Client: The target is a bacterial four helix bundle protein, with this sequence: MDDLRGRTKRLALNVIRFVGQLPGSMEGRIIGRQVLRSATSVGAHYRECRHSRSRAEFRSKLGLALQELEETLYWLELLKESKVSAGPGLEALMNECDELIAILIACIKTTKQSGKA

The starting design is a 91-residue minibinder: DDEEVKNFLALLIILVDDPKVVSFGKKNPDKIASLRKKLYSVAEKYDEKTAIKKAAKKIKKFLKKNIGIDIPDEQANLIADIVVGAYLDSQ

Computed backbone of the complex, before any changes:
């Protein structure tokens, strides 16, 4: 399943599972809550943008999904660099965020004028 | 040019939201580029409202013939609106 609706939902489900495996320390609980909120919001904004009535609305809604992806990646980076979490599960989540970010950025670029320095 | 085609493919991937678009785009970048050029030609030839209608029909025909998918008119219209609008804004 390579469609973005499925990928963003799978990202959310994988983060839900991942957060459930975090240590019960203050850092694990607080950062886990943040990444859970941001990761589960990505797909919601994505689904909303597909029903936009204008270019401006589409760009705005897609931008919200991108914002949540960037925030998700940031929380995952903090978990890695603080050593609260490690391993292939975390790396896979970070890689998926990177790929989705690149796609959303590319799409947002199609909604903007070219030719500006 | 390759970046603009890649950006256009990203738009199709998002708004069509079918994994067949991803695999088709990877294997057939020339056909994606050709579609983009045809949509811009329509945008250049007609007024904006007419161009959007014609572009949406071309998008639906392309997806059906090349990928075997039908998409709702609202998605085709949104893709067309974005592409035609971006072209006109760049003039």

What is the site like?

Consultant: It is a mostly helical surface, with a hydrophobic patch around the target's Leu4, Tyr46, Phe58 and Cys107, bordered by its positively charged Arg5, Arg50, Arg55 and Lys109. All structures and outcomes here are computed predictions, so experiments might show something different.

Client: What does Q75K do to the binder?

Consultant: Gln75, in binder helix 5, hydrogen-bonds to the backbone of target Arg50. The mutant ranks lower than the start. It cannot be placed reliably on the target, so repulsion between lysine and arginine is only a possible explanation.

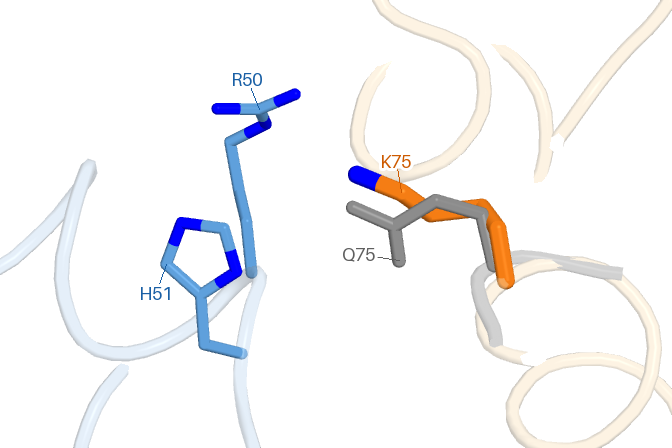
Q75K is shown near target Arg50 and His51, with the old side chain gray, the new one orange and target residues blue. These views use one predicted model apiece and draw its polar contacts as dashes; the text counts only contacts that most of the models share.

Client: How about V16M?

Consultant: Val16, in binder helix 1, only grazes target Arg50. Methionine is predicted to impair binding. No dependable bound arrangement emerges, so contacts cannot say why.

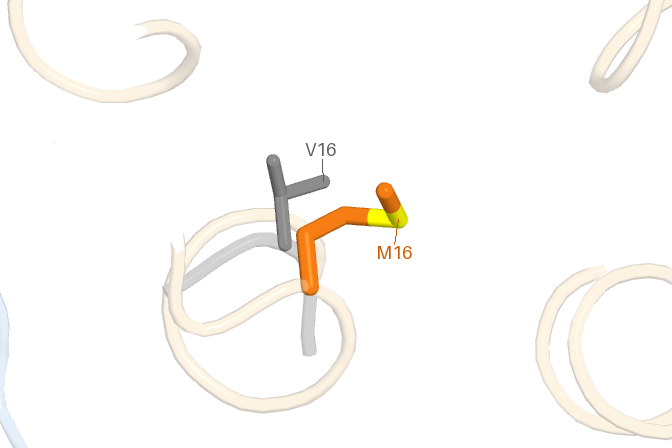
V16M is shown, with no target residue close enough to draw.

Client: And N7S?

Consultant: Asn7, also in binder helix 1, rests against target Ala106. This mutant is a poorer predicted binder. Its position on the target is uncertain, leaving the cause open.

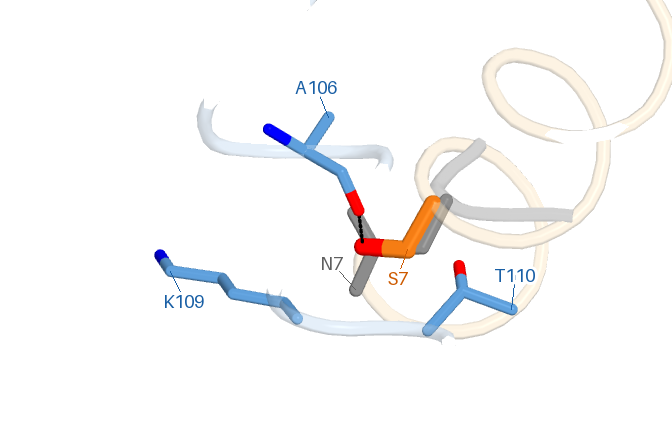
N7S is shown with target Ala106, Lys109 and Thr110.

Client: What happens with I14V?

Consultant: Ile14 reaches from binder helix 1 to target Leu4, Tyr46, Phe58, Leu62, Ile103, Leu104 and Cys107, while its backbone hydrogen-bonds to Tyr46 and Arg50. The mutant ranks far higher and becomes the best design so far.

Valine, one carbon smaller, keeps target Leu4, Tyr46, Phe58 and Cys107 and the bond to Tyr46. The other contacts go, as does binder Asp17's salt bridge to target Arg50. Isoleucine may overfill this spot, so touching more need not mean fitting better.

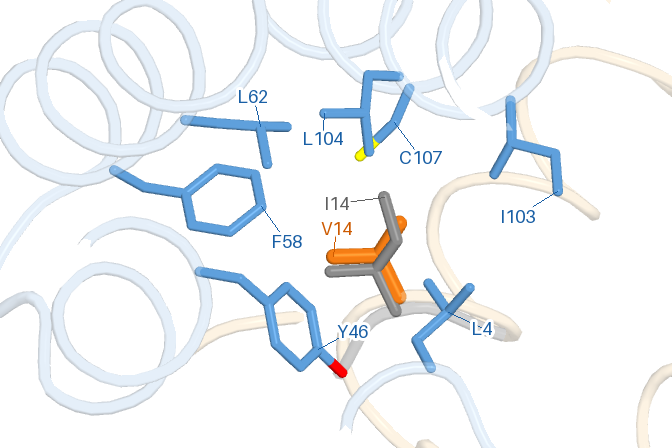
I14V is shown among target Leu4, Tyr46, Phe58, Leu62, Ile103, Leu104 and Cys107.

Client: With Val14 in place, what does Q75K do?

Consultant: Binder Gln75 still bonds to the backbone of target Arg50. The mutant is predicted to bind far more weakly. Lysine loses that bond and brings a positive charge near the arginine, which probably repels it. Binder Val14 also loses touch with target Leu4.

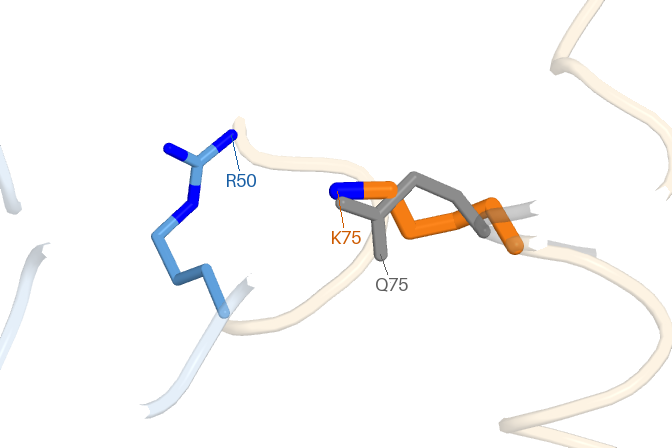
Q75K is shown beside target Arg50.

Client: What about A10W?

Consultant: Ala10, in binder helix 1, lies against target Ala106 and Cys107. The mutant ranks far lower than the best design so far. Tryptophan meets target Leu4 and Ile103 instead, and binder Val14 loses its contact with that leucine. The large ring probably cannot fit where alanine sits and disturbs neighboring packing.

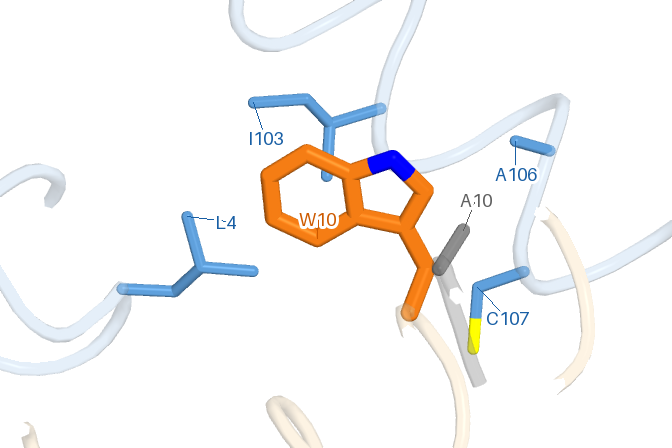
A10W is shown with target Leu4, Ile103, Ala106 and Cys107.

Client: How does Y40I fare?

Consultant: Tyr40, in binder helix 3, has no lasting contact with the target. The edit is predicted to improve binding and joins I14V in the best design so far. Isoleucine makes no lasting contact either, so the interface does not explain the gain; an effect on the binder's own fold is possible.

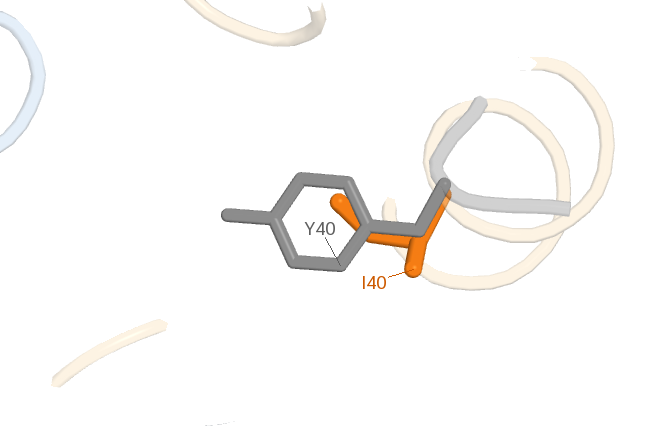
Y40I is shown, with no target residue near enough to draw.

Client: And Q75K on top of those two edits?

Consultant: Binder Gln75 again starts with its bond to the backbone of target Arg50. The result is a far poorer predicted binder. This time lysine keeps the bond, yet still sits near the arginine's charge, and binder Val14 again parts from target Leu4. Repulsion therefore fits the lysine mutants better than a missing hydrogen bond does.

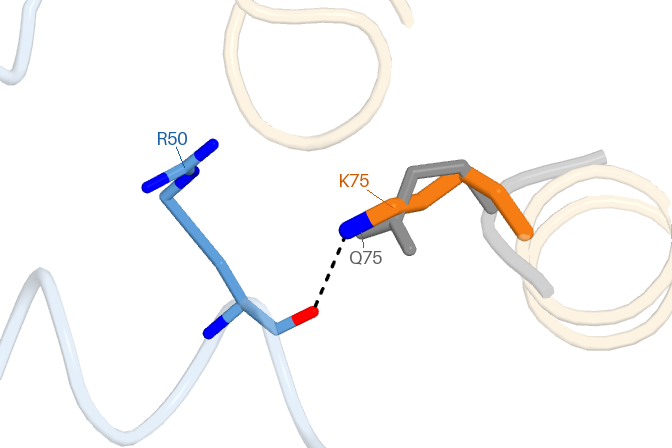
Q75K is shown next to target Arg50.

Client: What does V14F do?

Consultant: Binder Val14 nestles among target Leu4, Tyr46, Phe58 and Cys107. Phenylalanine is predicted to impair binding greatly. It additionally reaches target Cys49, Leu62 and Leu104, but binder Ala10 loses target Ala106 and Cys107, and binder Leu11 also loses that cysteine. The ring may wedge the helix away. With valine ahead of both isoleucine and phenylalanine, space here appears limited.

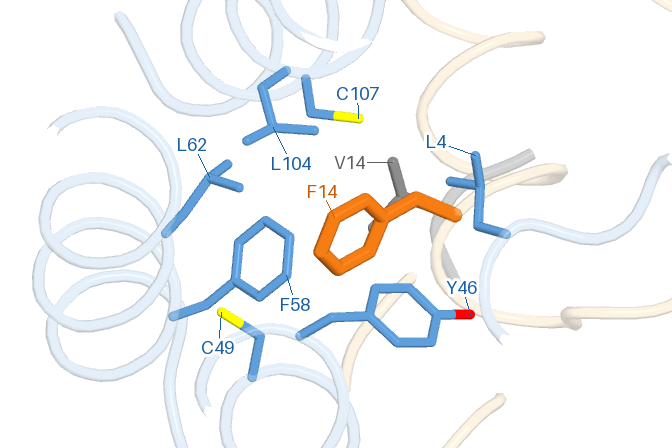
V14F is shown among target Leu4, Tyr46, Cys49, Phe58, Leu62, Leu104 and Cys107.

Client: How about P19S?

Consultant: Pro19, in binder helix 2, touches target Asp2 and Asp3. Predicted binding is essentially unchanged, and proline stays. Serine retains only target Asp2, suggesting that the proline ring adds little along this loop.

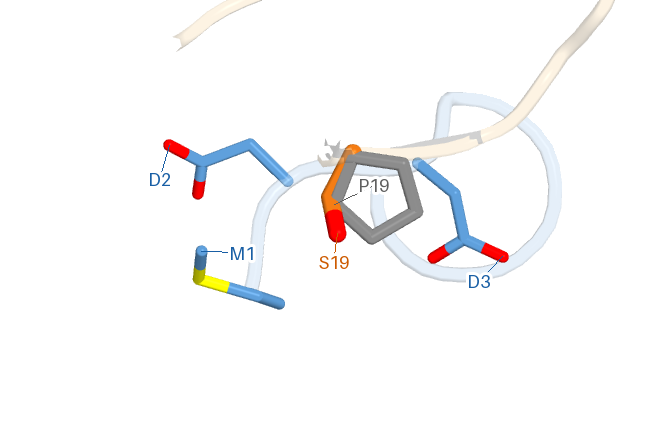
P19S is shown with target Met1, Asp2 and Asp3.

Client: What comes of L15V?

Consultant: Leu15, in binder helix 1, leans on target Phe58, and its backbone hydrogen-bonds to target Arg50. The mutant is predicted to bind more tightly, so L15V is carried forward with I14V and Y40I.

Valine preserves both interactions. Binder Val16 gains a backbone hydrogen bond to target Arg50, while binder Asp17 and Leu78 gain contact with target Leu4 and Phe58, respectively. The shorter side chain may let its neighbors settle closer.

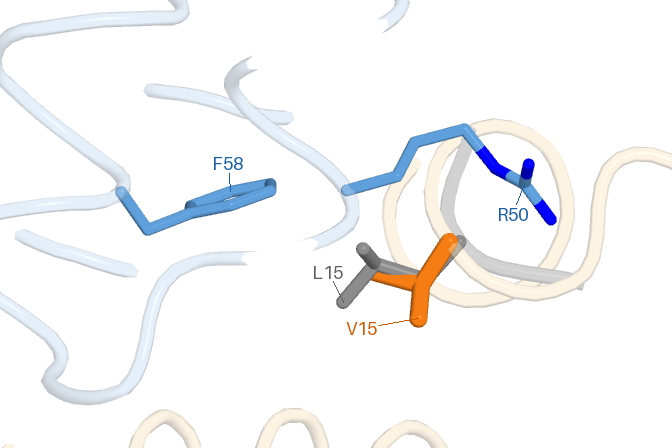
L15V is shown with target Arg50 and Phe58.

Client: And A86G?

Consultant: Ala86, in binder helix 5, just brushes target Arg55, Thr110 and Gln113. This mutant ranks lower than the best design so far. Glycine skims only target Arg55, which gains salt bridges to binder Glu48 and Asp81. Those contacts hardly explain the drop, but glycine's flexibility may destabilize the helix.

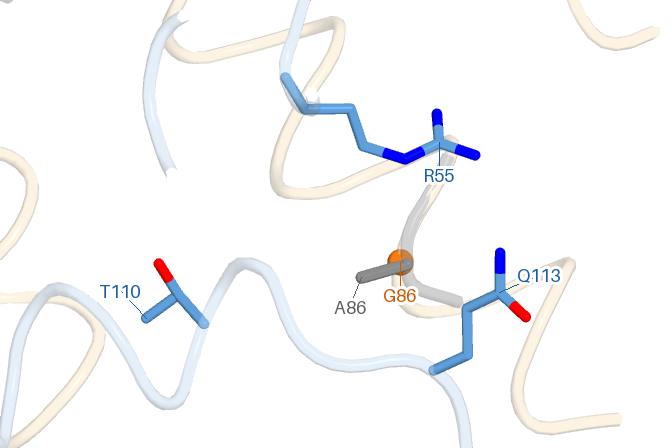
A86G is shown near target Arg55, Thr110 and Gln113.

Client: What about N7W?

Consultant: Binder Asn7 now contacts target Ala106 and Lys109. The mutant is predicted to bind much more weakly. Tryptophan keeps both and adds target Thr110 and Gln113, but binder Glu3 loses its salt bridge to target Lys109, and binder Val16 its bond to target Arg50. The added bulk seems to cost more in polar interactions than it returns in packing.

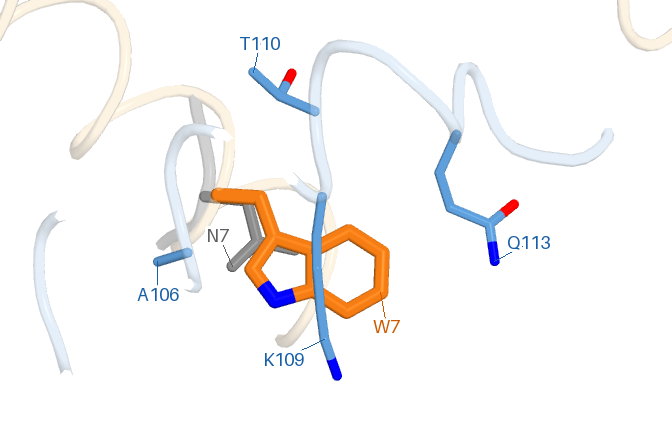
N7W is shown with target Ala106, Lys109, Thr110 and Gln113.

Client: How does L78Q turn out?

Consultant: Leu78, in binder helix 5, sits against target Ser52 and Phe58. Glutamine makes a poorer predicted binder. It touches target Arg50 and Phe58 and hydrogen-bonds to the backbone of Cys49, but binder Val16 and Asp81 lose their bonds to target Arg50 and Arg55. A polar amide is probably a less suitable neighbor for the aromatic ring.

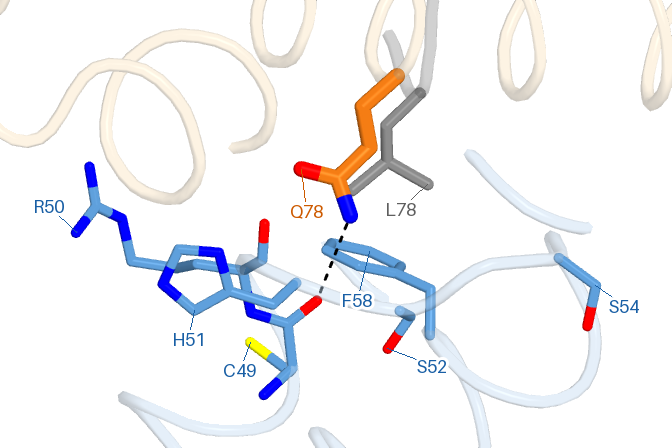
L78Q is shown with target Cys49, Arg50, His51, Ser52, Ser54 and Phe58.

Client: What is the effect of D17N?

Consultant: Asp17, in a binder loop, forms a salt bridge with target Arg5 and hydrogen-bonds to target Tyr46 and the backbone of Leu4 and Arg5. It also lies near the like charge of target Asp3. The mutant ranks about the same, so aspartate stays. Asparagine keeps those hydrogen bonds and adds one to target Asp3; relief from repulsion may offset the lost salt bridge.

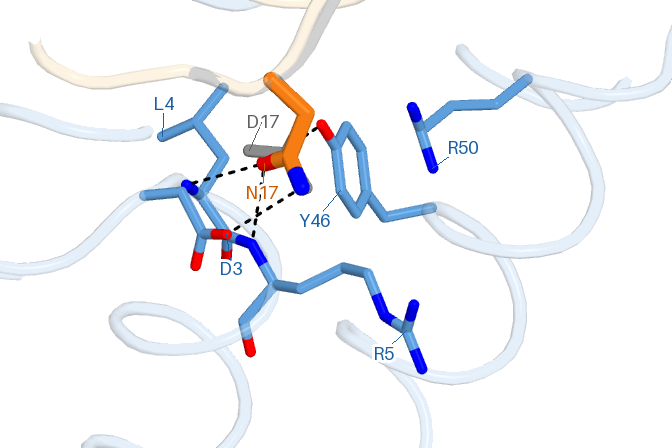
D17N is shown with target Asp3, Leu4, Arg5, Tyr46 and Arg50.

Client: And I82L?

Consultant: Ile82, in binder helix 5, fits against target Arg55, Phe58, Thr110 and Thr111. The edit is predicted to impair binding. Leucine loses target Thr110, and binder Asn7 and Leu78 lose target Lys109 and Ser52, although new polar contacts form elsewhere. Since the two side chains are equal in size, branching probably makes the difference.

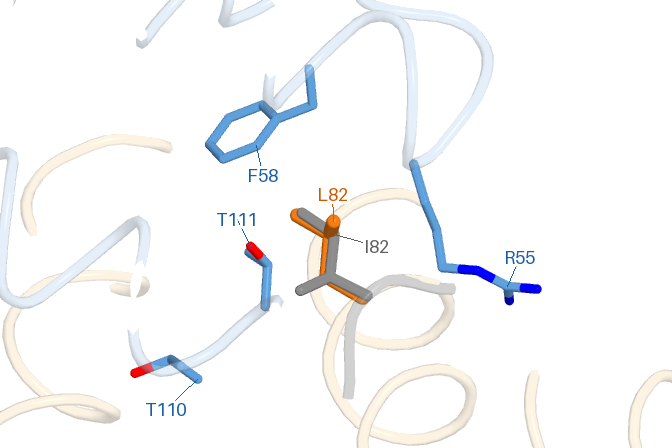
I82L is shown with target Arg55, Phe58, Thr110 and Thr111.

Client: Which design is best overall?

Consultant: The one carrying I14V, L15V and Y40I ranks far higher than the start, and its interface is confidently predicted. Its sequence is: DDEEVKNFLALLIVVVDDPKVVSFGKKNPDKIASLRKKLISVAEKYDEKTAIKKAAKKIKKFLKKNIGIDIPDEQANLIADIVVGAYLDSQ

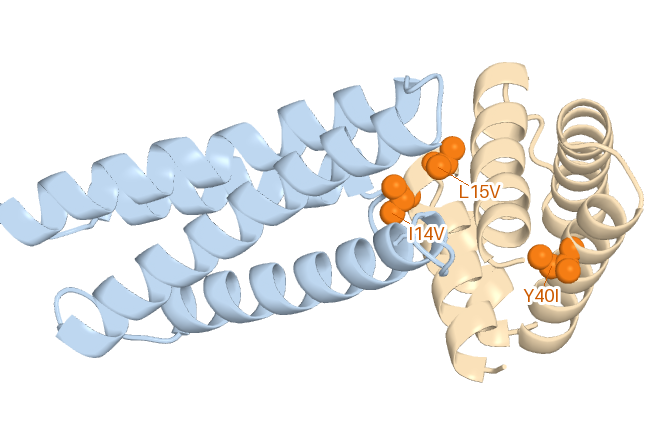
The whole final complex is shown with the target pale blue, the binder pale orange and side chains that differ from the start as orange spheres.

Client: So what does this target want from a binder?

Consultant: The predictions favor compact hydrophobic side chains on binder helix 1: alanine at 10 and valine at 14 and 15, alongside Leu11 and Ile13, covering the patch around target Leu4, Phe58 and Cys107. On binder helix 5, they favor Leu78 and Ile82 against target Phe58. Away from the interface, they prefer isoleucine to tyrosine at 40, for unclear reasons.

Around the patch, binder position 17 supplies hydrogen bonds as either aspartate or asparagine. Binder Glu3 and Asp89 pair with target Lys109 and Arg55, though no edit tests them directly. In the binder, the predictions disfavor large aromatics at 7, 10 and 14, serine at 7, methionine at 16, lysine at 75, glutamine at 78, leucine at 82 and glycine at 86. Above all, they favor a close fit over added bulk.